# Mutating a minibinder against a hydrogenase expression/formation protein

The target was a hydrogenase expression/formation protein from Pseudomonadota.

Target sequence: AALAAAAHAAAAPELPASDTHPSGVMNAPAILTEVRDQVARWRAGAAPHVINLTLLPLSSEDGAFIDAVLGGGPVSVLSRGYGNCRIASTGVVHCWRIAYFNSQDTLILNTIEITDLPEIVQAAPEDIDDSHERLAQLIDWVEEA

Starting binder sequence: NSFRRTGDLLEFSLRDAGGRRFEVRVDLRRMTESTLRFVERLLERVPDDPNAPEILRILREAFQ

Modelled complex:
Amino acid sequence: AALAAAAHAAAAPELPASDTHPSGVMNAPAILTEVRDQVARWRAGAAPHVINLTLLPLSSEDGAFIDAVLGGGPVSVLSRGYGNCRIASTGVVHCWRIAYFNSQDTLILNTIEITDLPEIVQAAPEDIDDSHERLAQLIDWVEEA
Amino acid sequence: NSFRRTGDLLEFSLRDAGGRRFEVRVDLRRMTESTLRFVERLLERVPDDPNAPEILRILREAFQ
């Protein structure tokens, strides 16, 4: 497959094809398969789903490959408060990329969300109780609730 | 709060009650129902934004 094409200019050679390359793309295909499956479930009426990338051993090549395959969508959001949160729609409808950085610019949350409204945008007190428990693994969720 | 349209790019910023600022960019050529619902829900969190009616009008027009 043309795994590396979009991580480098379109003319970059297809990296593979190095199918099991330890320092290259390793986890991205499984993550993208989960995205495909969860989008199908969302369209069939399932609840919102979060794929948490933060604790996975993702190489920079995995991240670039995921971003290349998902593509950019029409919306980007920068949220500011106790840190910076980048929220971007992707070329896959209902699929969002979210990266949250603490005040020292350390990435502390890296997710793909299948929803019409990402959970971090919903961090109002009444929205936090249940989703905050699921996000408790998120190290630096800033909330006022 | 600010609001600017440059061709097919709509940019706006919002501040919610908790003091968070959201800087939003929307590519109007690529509107989807998911995008429209996202912005509708986001604007509901800032109901007094004077730009919200115009933002929604523009997005709804681009979506159809």

All structures and effects on binding described here were computed predictions, not laboratory measurements.

## Helix 1 and the target's hydrophobic patch

The first mutant combined R21→K, V26→L and F38→M. On binder strand 3, R21 had paired its backbone with target R80, and V26 had grazed target P74 and V75. On helix 1, F38 had covered target V75, V77, W96, L117 and P118. Introducing these mutations left predicted affinity about the same, and the starting design remained the parent sequence. K21 kept the backbone bond, while M38 retained only target W96. L26 and L42 met target V75 and V121, respectively, perhaps compensating for the missing ring.

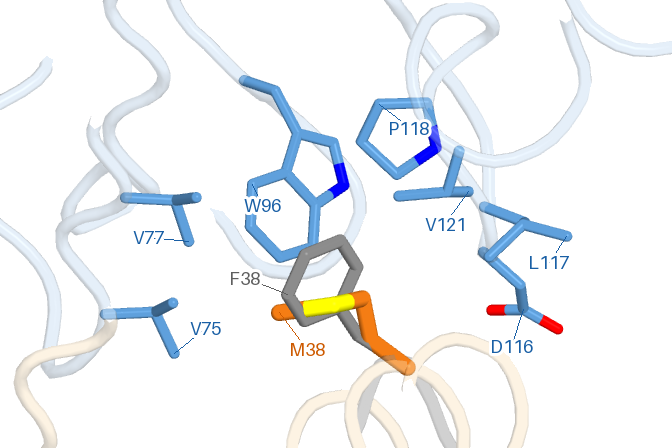
F38→M beside target V75, V77 and W96, with the old side chain gray, the new one orange and target residues blue. Dashes in these pictures mark polar contacts in a single prediction; the text counts only contacts that most of the models share.

Binding was evaluated for V24→Q, V26→L and F38→R, where V24 had shared target V77 with F38. The combination hurt predicted binding severely. No reliable complex emerged, so contacts could not be read, but burying polar and charged groups against a nonpolar patch was probably costly.

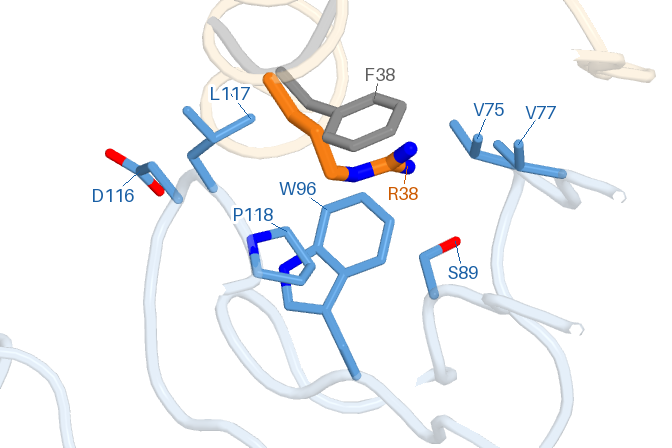
F38→R, with the mutant laid onto the parent's pose, near target V75, V77 and W96.

## Strand 3 and the target loop after R80

Next came R20→Q, R21→I and E44→A. R20 had hydrogen-bonded to the backbone of target I120, R21 had paired with target R80, and E44 had lacked a steady partner. Following these mutations, the target was predicted to be bound better, and this mutant became the parent sequence. Q20 hydrogen-bonded to target S79 and the backbones of R80, Y82 and G83, and lay against target R80, G81 and H132. I21 preserved the pairing, and A44 brushed target P125. A neutral amide both donates and accepts hydrogen bonds, which plausibly suited this loop, although Q20 was not tested alone.

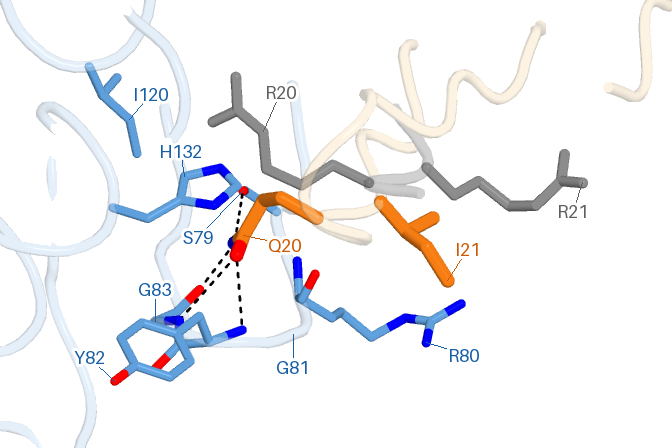
R20→Q and R21→I with target S79 through G83, I120 and H132.

F22→G, E23→D and F38→A shortened three side chains. F22 had rested on target V77 and S79, E23 had paired with target L78 and formed a salt bridge with R80, and F38 had spanned the hydrophobic patch. Predicted affinity diminished versus the parent sequence. In a shifted pose, D23 kept both bonds, but G22 scarcely reached the target and A38 met only target W96. Lost nonpolar surface was the likely cost.

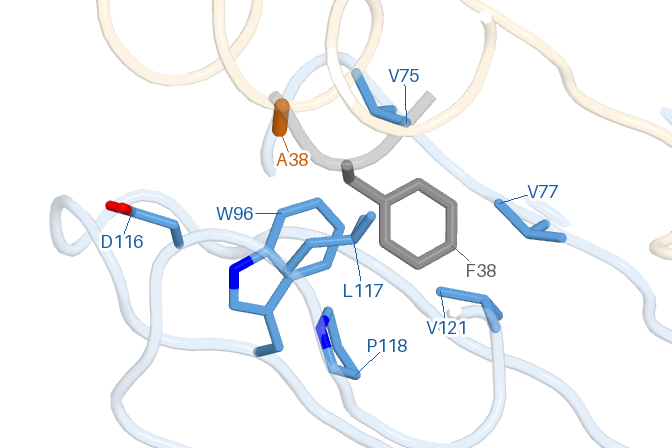
F38→A facing target V75, V77, W96 and P118.

Q20→M, V24→S and R45→Q replaced the loop-binding amide, the valine on target V77 and an arginine bonded to the backbone of target I120. Introducing them lowered modelled affinity. M20 lay against target R80 and G81 without hydrogen bonds, S24 only skimmed target V77, and Q45 bonded to the backbone of target V121. The mutant seemed to have sacrificed both polar and hydrophobic complementarity.

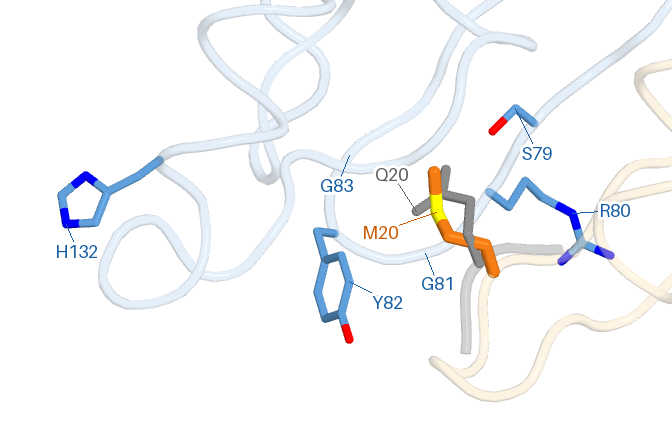
Q20→M beside target S79 through G83 and H132.

## The flanks of the paired strands

Binding was evaluated for D16→S, R41→W and R45→M. D16 had contacted target I128 and H132, R41 target L117, V121 and Q122, and R45 target I120. The set hurt predicted binding. W41 reached target L117, L135 and L138, but S16 and M45 made little contact, and Q20 lost part of its hold on the loop. Added bulk apparently did not repay the missing hydrogen bonds.

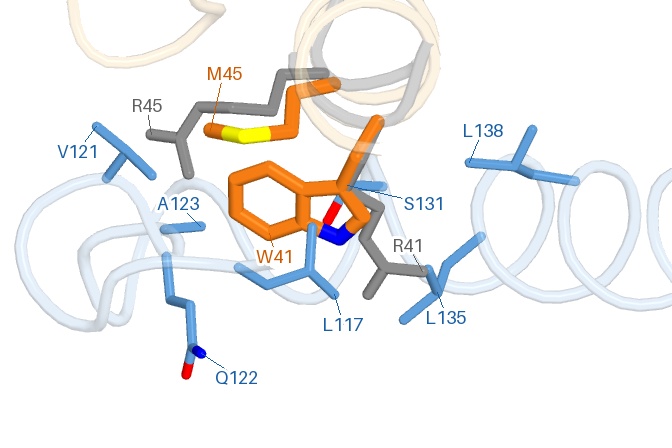
R41→W and R45→M near target L117, Q122, L135 and L138, with the old binder laid onto the new pose.

I21→S, F22→N and V26→L altered strand residues that had met target R80, V77 with S79, and V75, respectively. Following these mutations, the target was expected to be bound worse than by the parent sequence. Those partners were retained, and N22 hydrogen-bonded to target S79, but the binder shifted and Q20 lost contacts. The aromatic ring may have helped seat the strand.

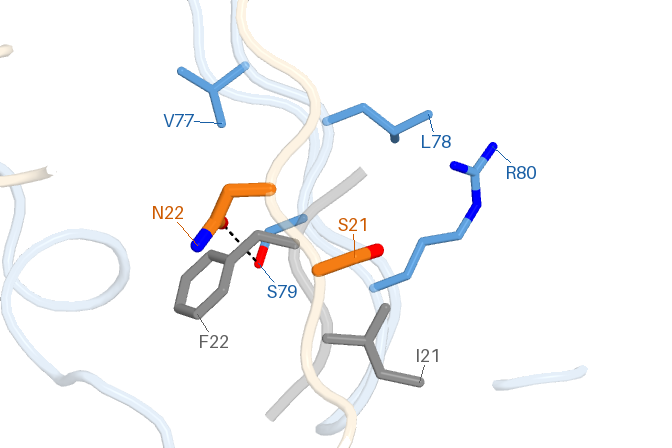
F22→N and I21→S along target V77 through R80.

Another mutant carried D16→V, I21→Y and R30→L. D16 had bonded to target H132 and I21 to target R80, while R30, in a binder loop, had bonded to the backbone of target G72 and lain along G73 and P74. Computed affinity diminished. The pose moved, V16 disengaged and L30 kept only target P74. Y21 added packing against target R80, seemingly too little to offset the lost polar anchors.

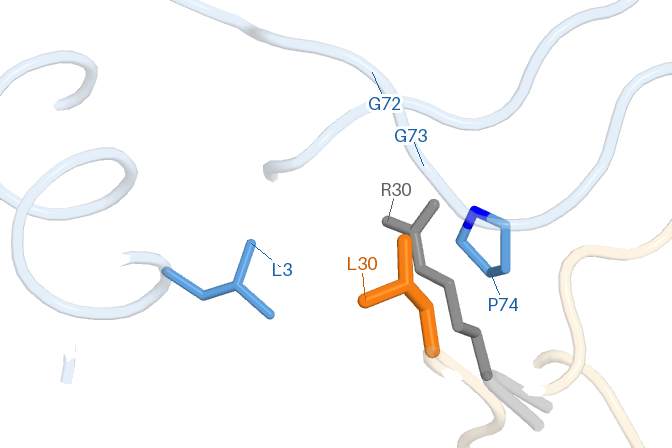
R30→L next to target G72, G73 and P74.

D16→E, F38→D and R45→E changed residues that had touched target I128 and H132, the hydrophobic patch, and target I120, respectively. Introducing them sharply lowered predicted affinity. In the displaced binder, E16 made little contact, D38 met only target W96, and E45 lay on target Q122. A carboxylate was probably ill suited to a nonpolar surface close to acidic target D116.

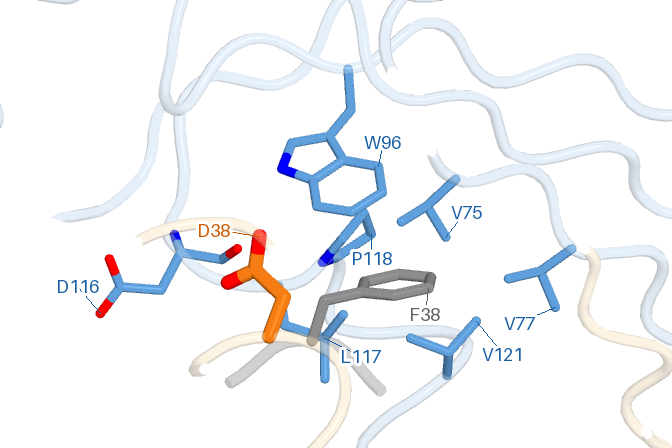
F38→D among target V75, V77, W96 and D116.

Binding was evaluated for G19→L, V24→S and R30→K, where G19 had grazed target R80, V24 had covered target V77, and R30 had bonded to target G72. Together they hurt modelled binding. L19 and S24 made only glancing contacts, K30 kept only target P74, and Q20 loosened. Positive charge alone may not have replaced arginine's reach and hydrogen bonding.

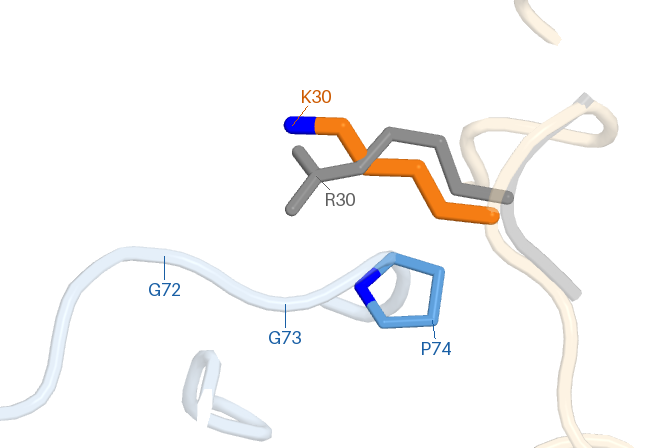
R30→K beside target G72, G73 and P74.

G19→A, R30→P and R45→K replaced the glycine near target R80 and the arginines bonded to target G72 and I120. Following these mutations, the target was predicted to be bound less well. The pose shifted, A19 remained peripheral, P30 lost contact, and K45 rested on target V121. Losing both arginines' bonds to the target backbone was a plausible cause.

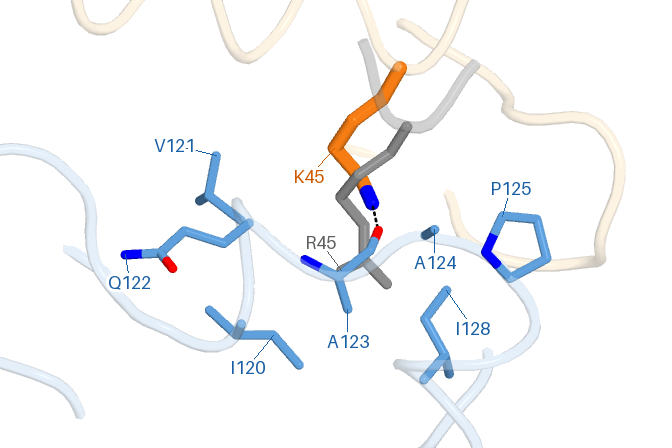
R45→K near target I120, V121 and Q122.

E23→I, R25→H and R45→Q came next. E23 had engaged target L78 and R80, R25 had paired with target S76, and R45 had bonded to target I120. Expected affinity fell below that of the parent sequence. Strand pairing survived, and Q45 bonded to the backbones of target V121 and A123. However, both the salt bridge and Q20's contacts with target R80 vanished, suggesting that backbone pairing alone was insufficient there.

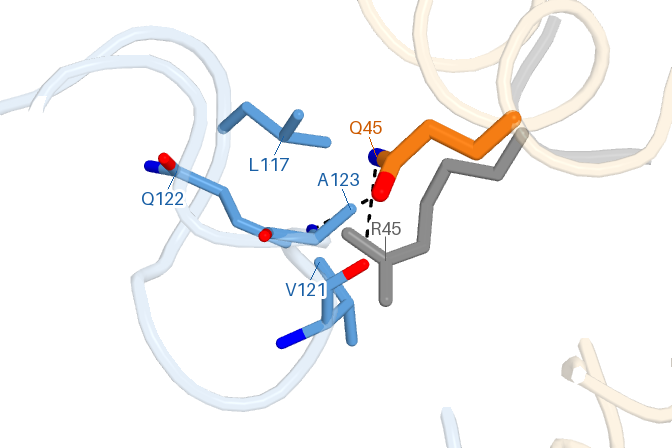
R45→Q near target V121, Q122 and A123, with the old binder laid onto the new pose.

A17→P accompanied two reversions, Q20→R and A44→E. A17 and A44 had brushed target I128 and P125, respectively, while Q20 had held the target loop. Introducing the set lowered predicted affinity. P17 and E44 had no steady partners, and in a shifted pose R20 touched target Y82 and bonded to the backbones of I120 and A123. This supported a role for glutamine, though the proline could also have contributed.

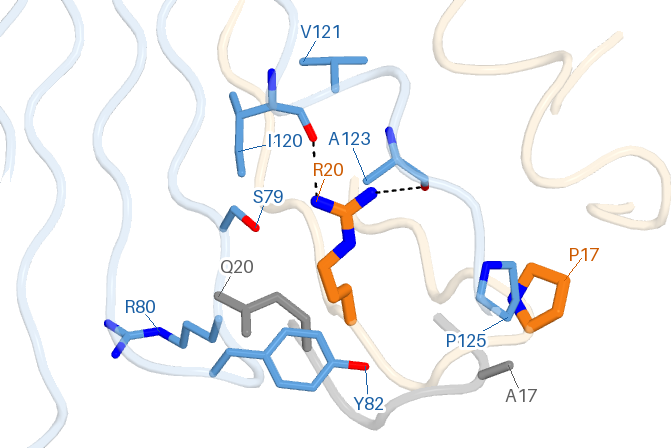
Q20→R and A17→P with target S79, Y82, I120 and A123.

## The shared face of helix 1 and strand 3

Binding was evaluated for F38→I, R45→Y and P47→N, whose original residues had contacted the hydrophobic patch, target I120 and target P125, respectively. The combination greatly hurt predicted binding. The binder moved, and I38 met target W96, L117 and P118 but not V75 or V77. Y45 and N47 were largely disengaged. Branched isoleucine may have lacked the necessary reach, although its effect was not isolated.

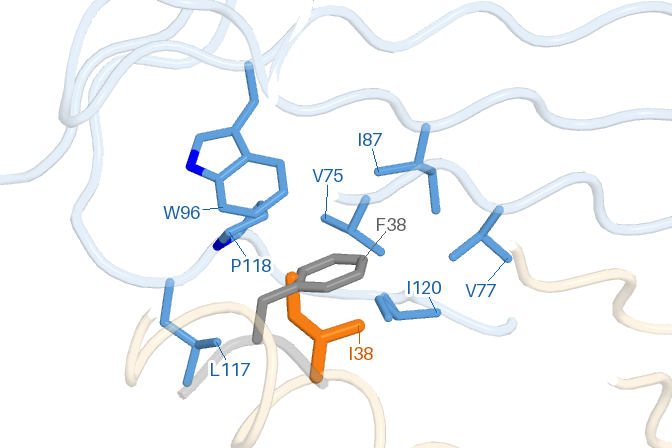
F38→I facing target V75, V77, W96, L117 and P118.

E23→Q, V24→S and R37→H replaced the binder's partners for target R80, V77 and D116, respectively. Following these mutations, the target was modelled as bound worse than by the parent sequence. Q23 kept its backbone pairing, but the salt bridges at positions 23 and 37 disappeared and S24 hardly reached the target. Any of these losses could have been responsible.

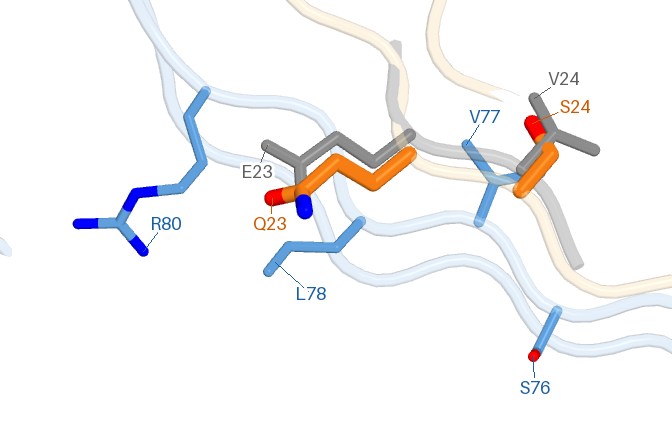
E23→Q and V24→S along target S76, V77, L78 and R80.

V24→Y, D27→V and R45→M changed residues that had met target V77, P74 and I120, respectively. Predicted affinity diminished steeply. Y24 still touched target V77, V27 kept only its backbone bond, and M45 lay on target L117 and Q122. The pose shifted, perhaps to accommodate tyrosine, but the contacts did not fully explain so large a drop.

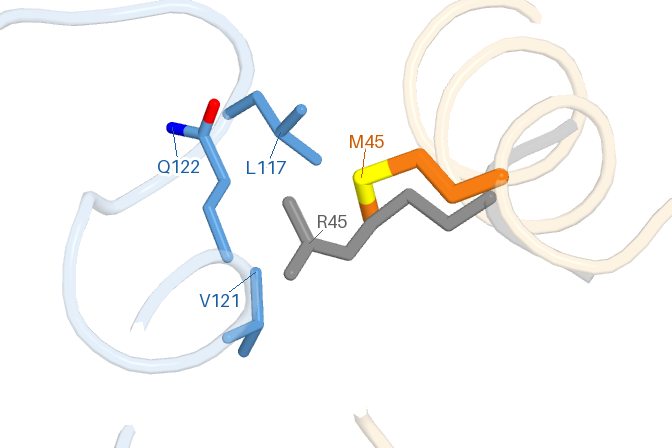
R45→M near target L117, V121 and Q122, with the old binder laid onto the new pose.

D27→E, M31→L and S34→V lay around the turn into helix 1. D27 had paired with target P74, M31 had grazed target P74 and V75, and S34 had hydrogen-bonded to target D116. Introducing these mutations raised predicted affinity, and all three were kept. E27 and L31 reproduced the earlier contacts, V34 settled against target V93 and D116, and L42 gained target V77. Broader nonpolar packing may have outweighed the loss of the serine's hydrogen bond and R37's salt bridge.

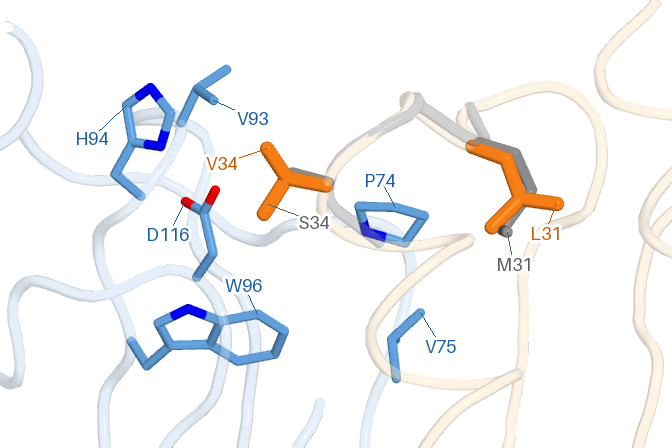
S34→V and M31→L near target P74, V75, V93 and D116, with the old binder laid onto the new pose.

## The whole interface

That last mutant was the best design, predicted to bind far better than the start. It carried R20→Q, R21→I, D27→E, M31→L, S34→V and E44→A.

Final binder sequence: NSFRRTGDLLEFSLRDAGGQIFEVRVELRRLTEVTLRFVERLLARVPDDPNAPEILRILREAFQ

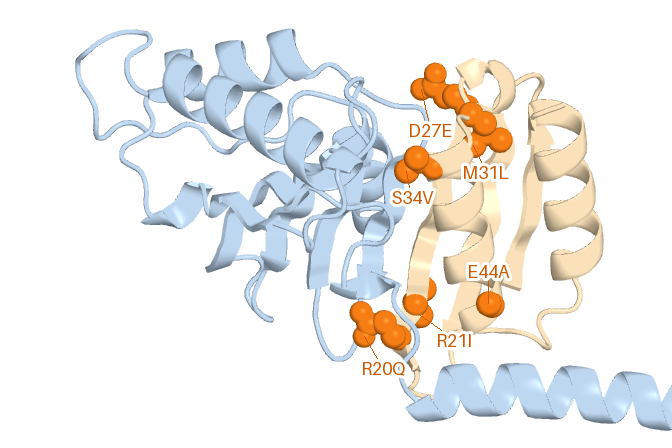
The final complex, with the target pale blue, the binder pale orange and side chains differing from the start as orange spheres.

The predictions favored a binder strand paired through positions 21, 23, 25 and 27 with target R80, L78, S76 and P74. Beside it, they favored nonpolar cover for the patch around target V75, V77 and W96: phenylalanine at 22 and 38, valine at 24 and 34, and leucine at 42. Methionine at 38 was tolerated in a mutant that also carried L26. At the edges, the preferred residues were polar: Q20 for the target loop, E23 for target R80, R30 for the backbone of target G72, and R45 near target V121.

The predictions disfavored charge or a short side chain at 38, polar or bulky residues at 24, loss of the ring at 22, and replacement of the arginines at 30 and 45. Because mutations always came in groups, each positional preference remained an inference.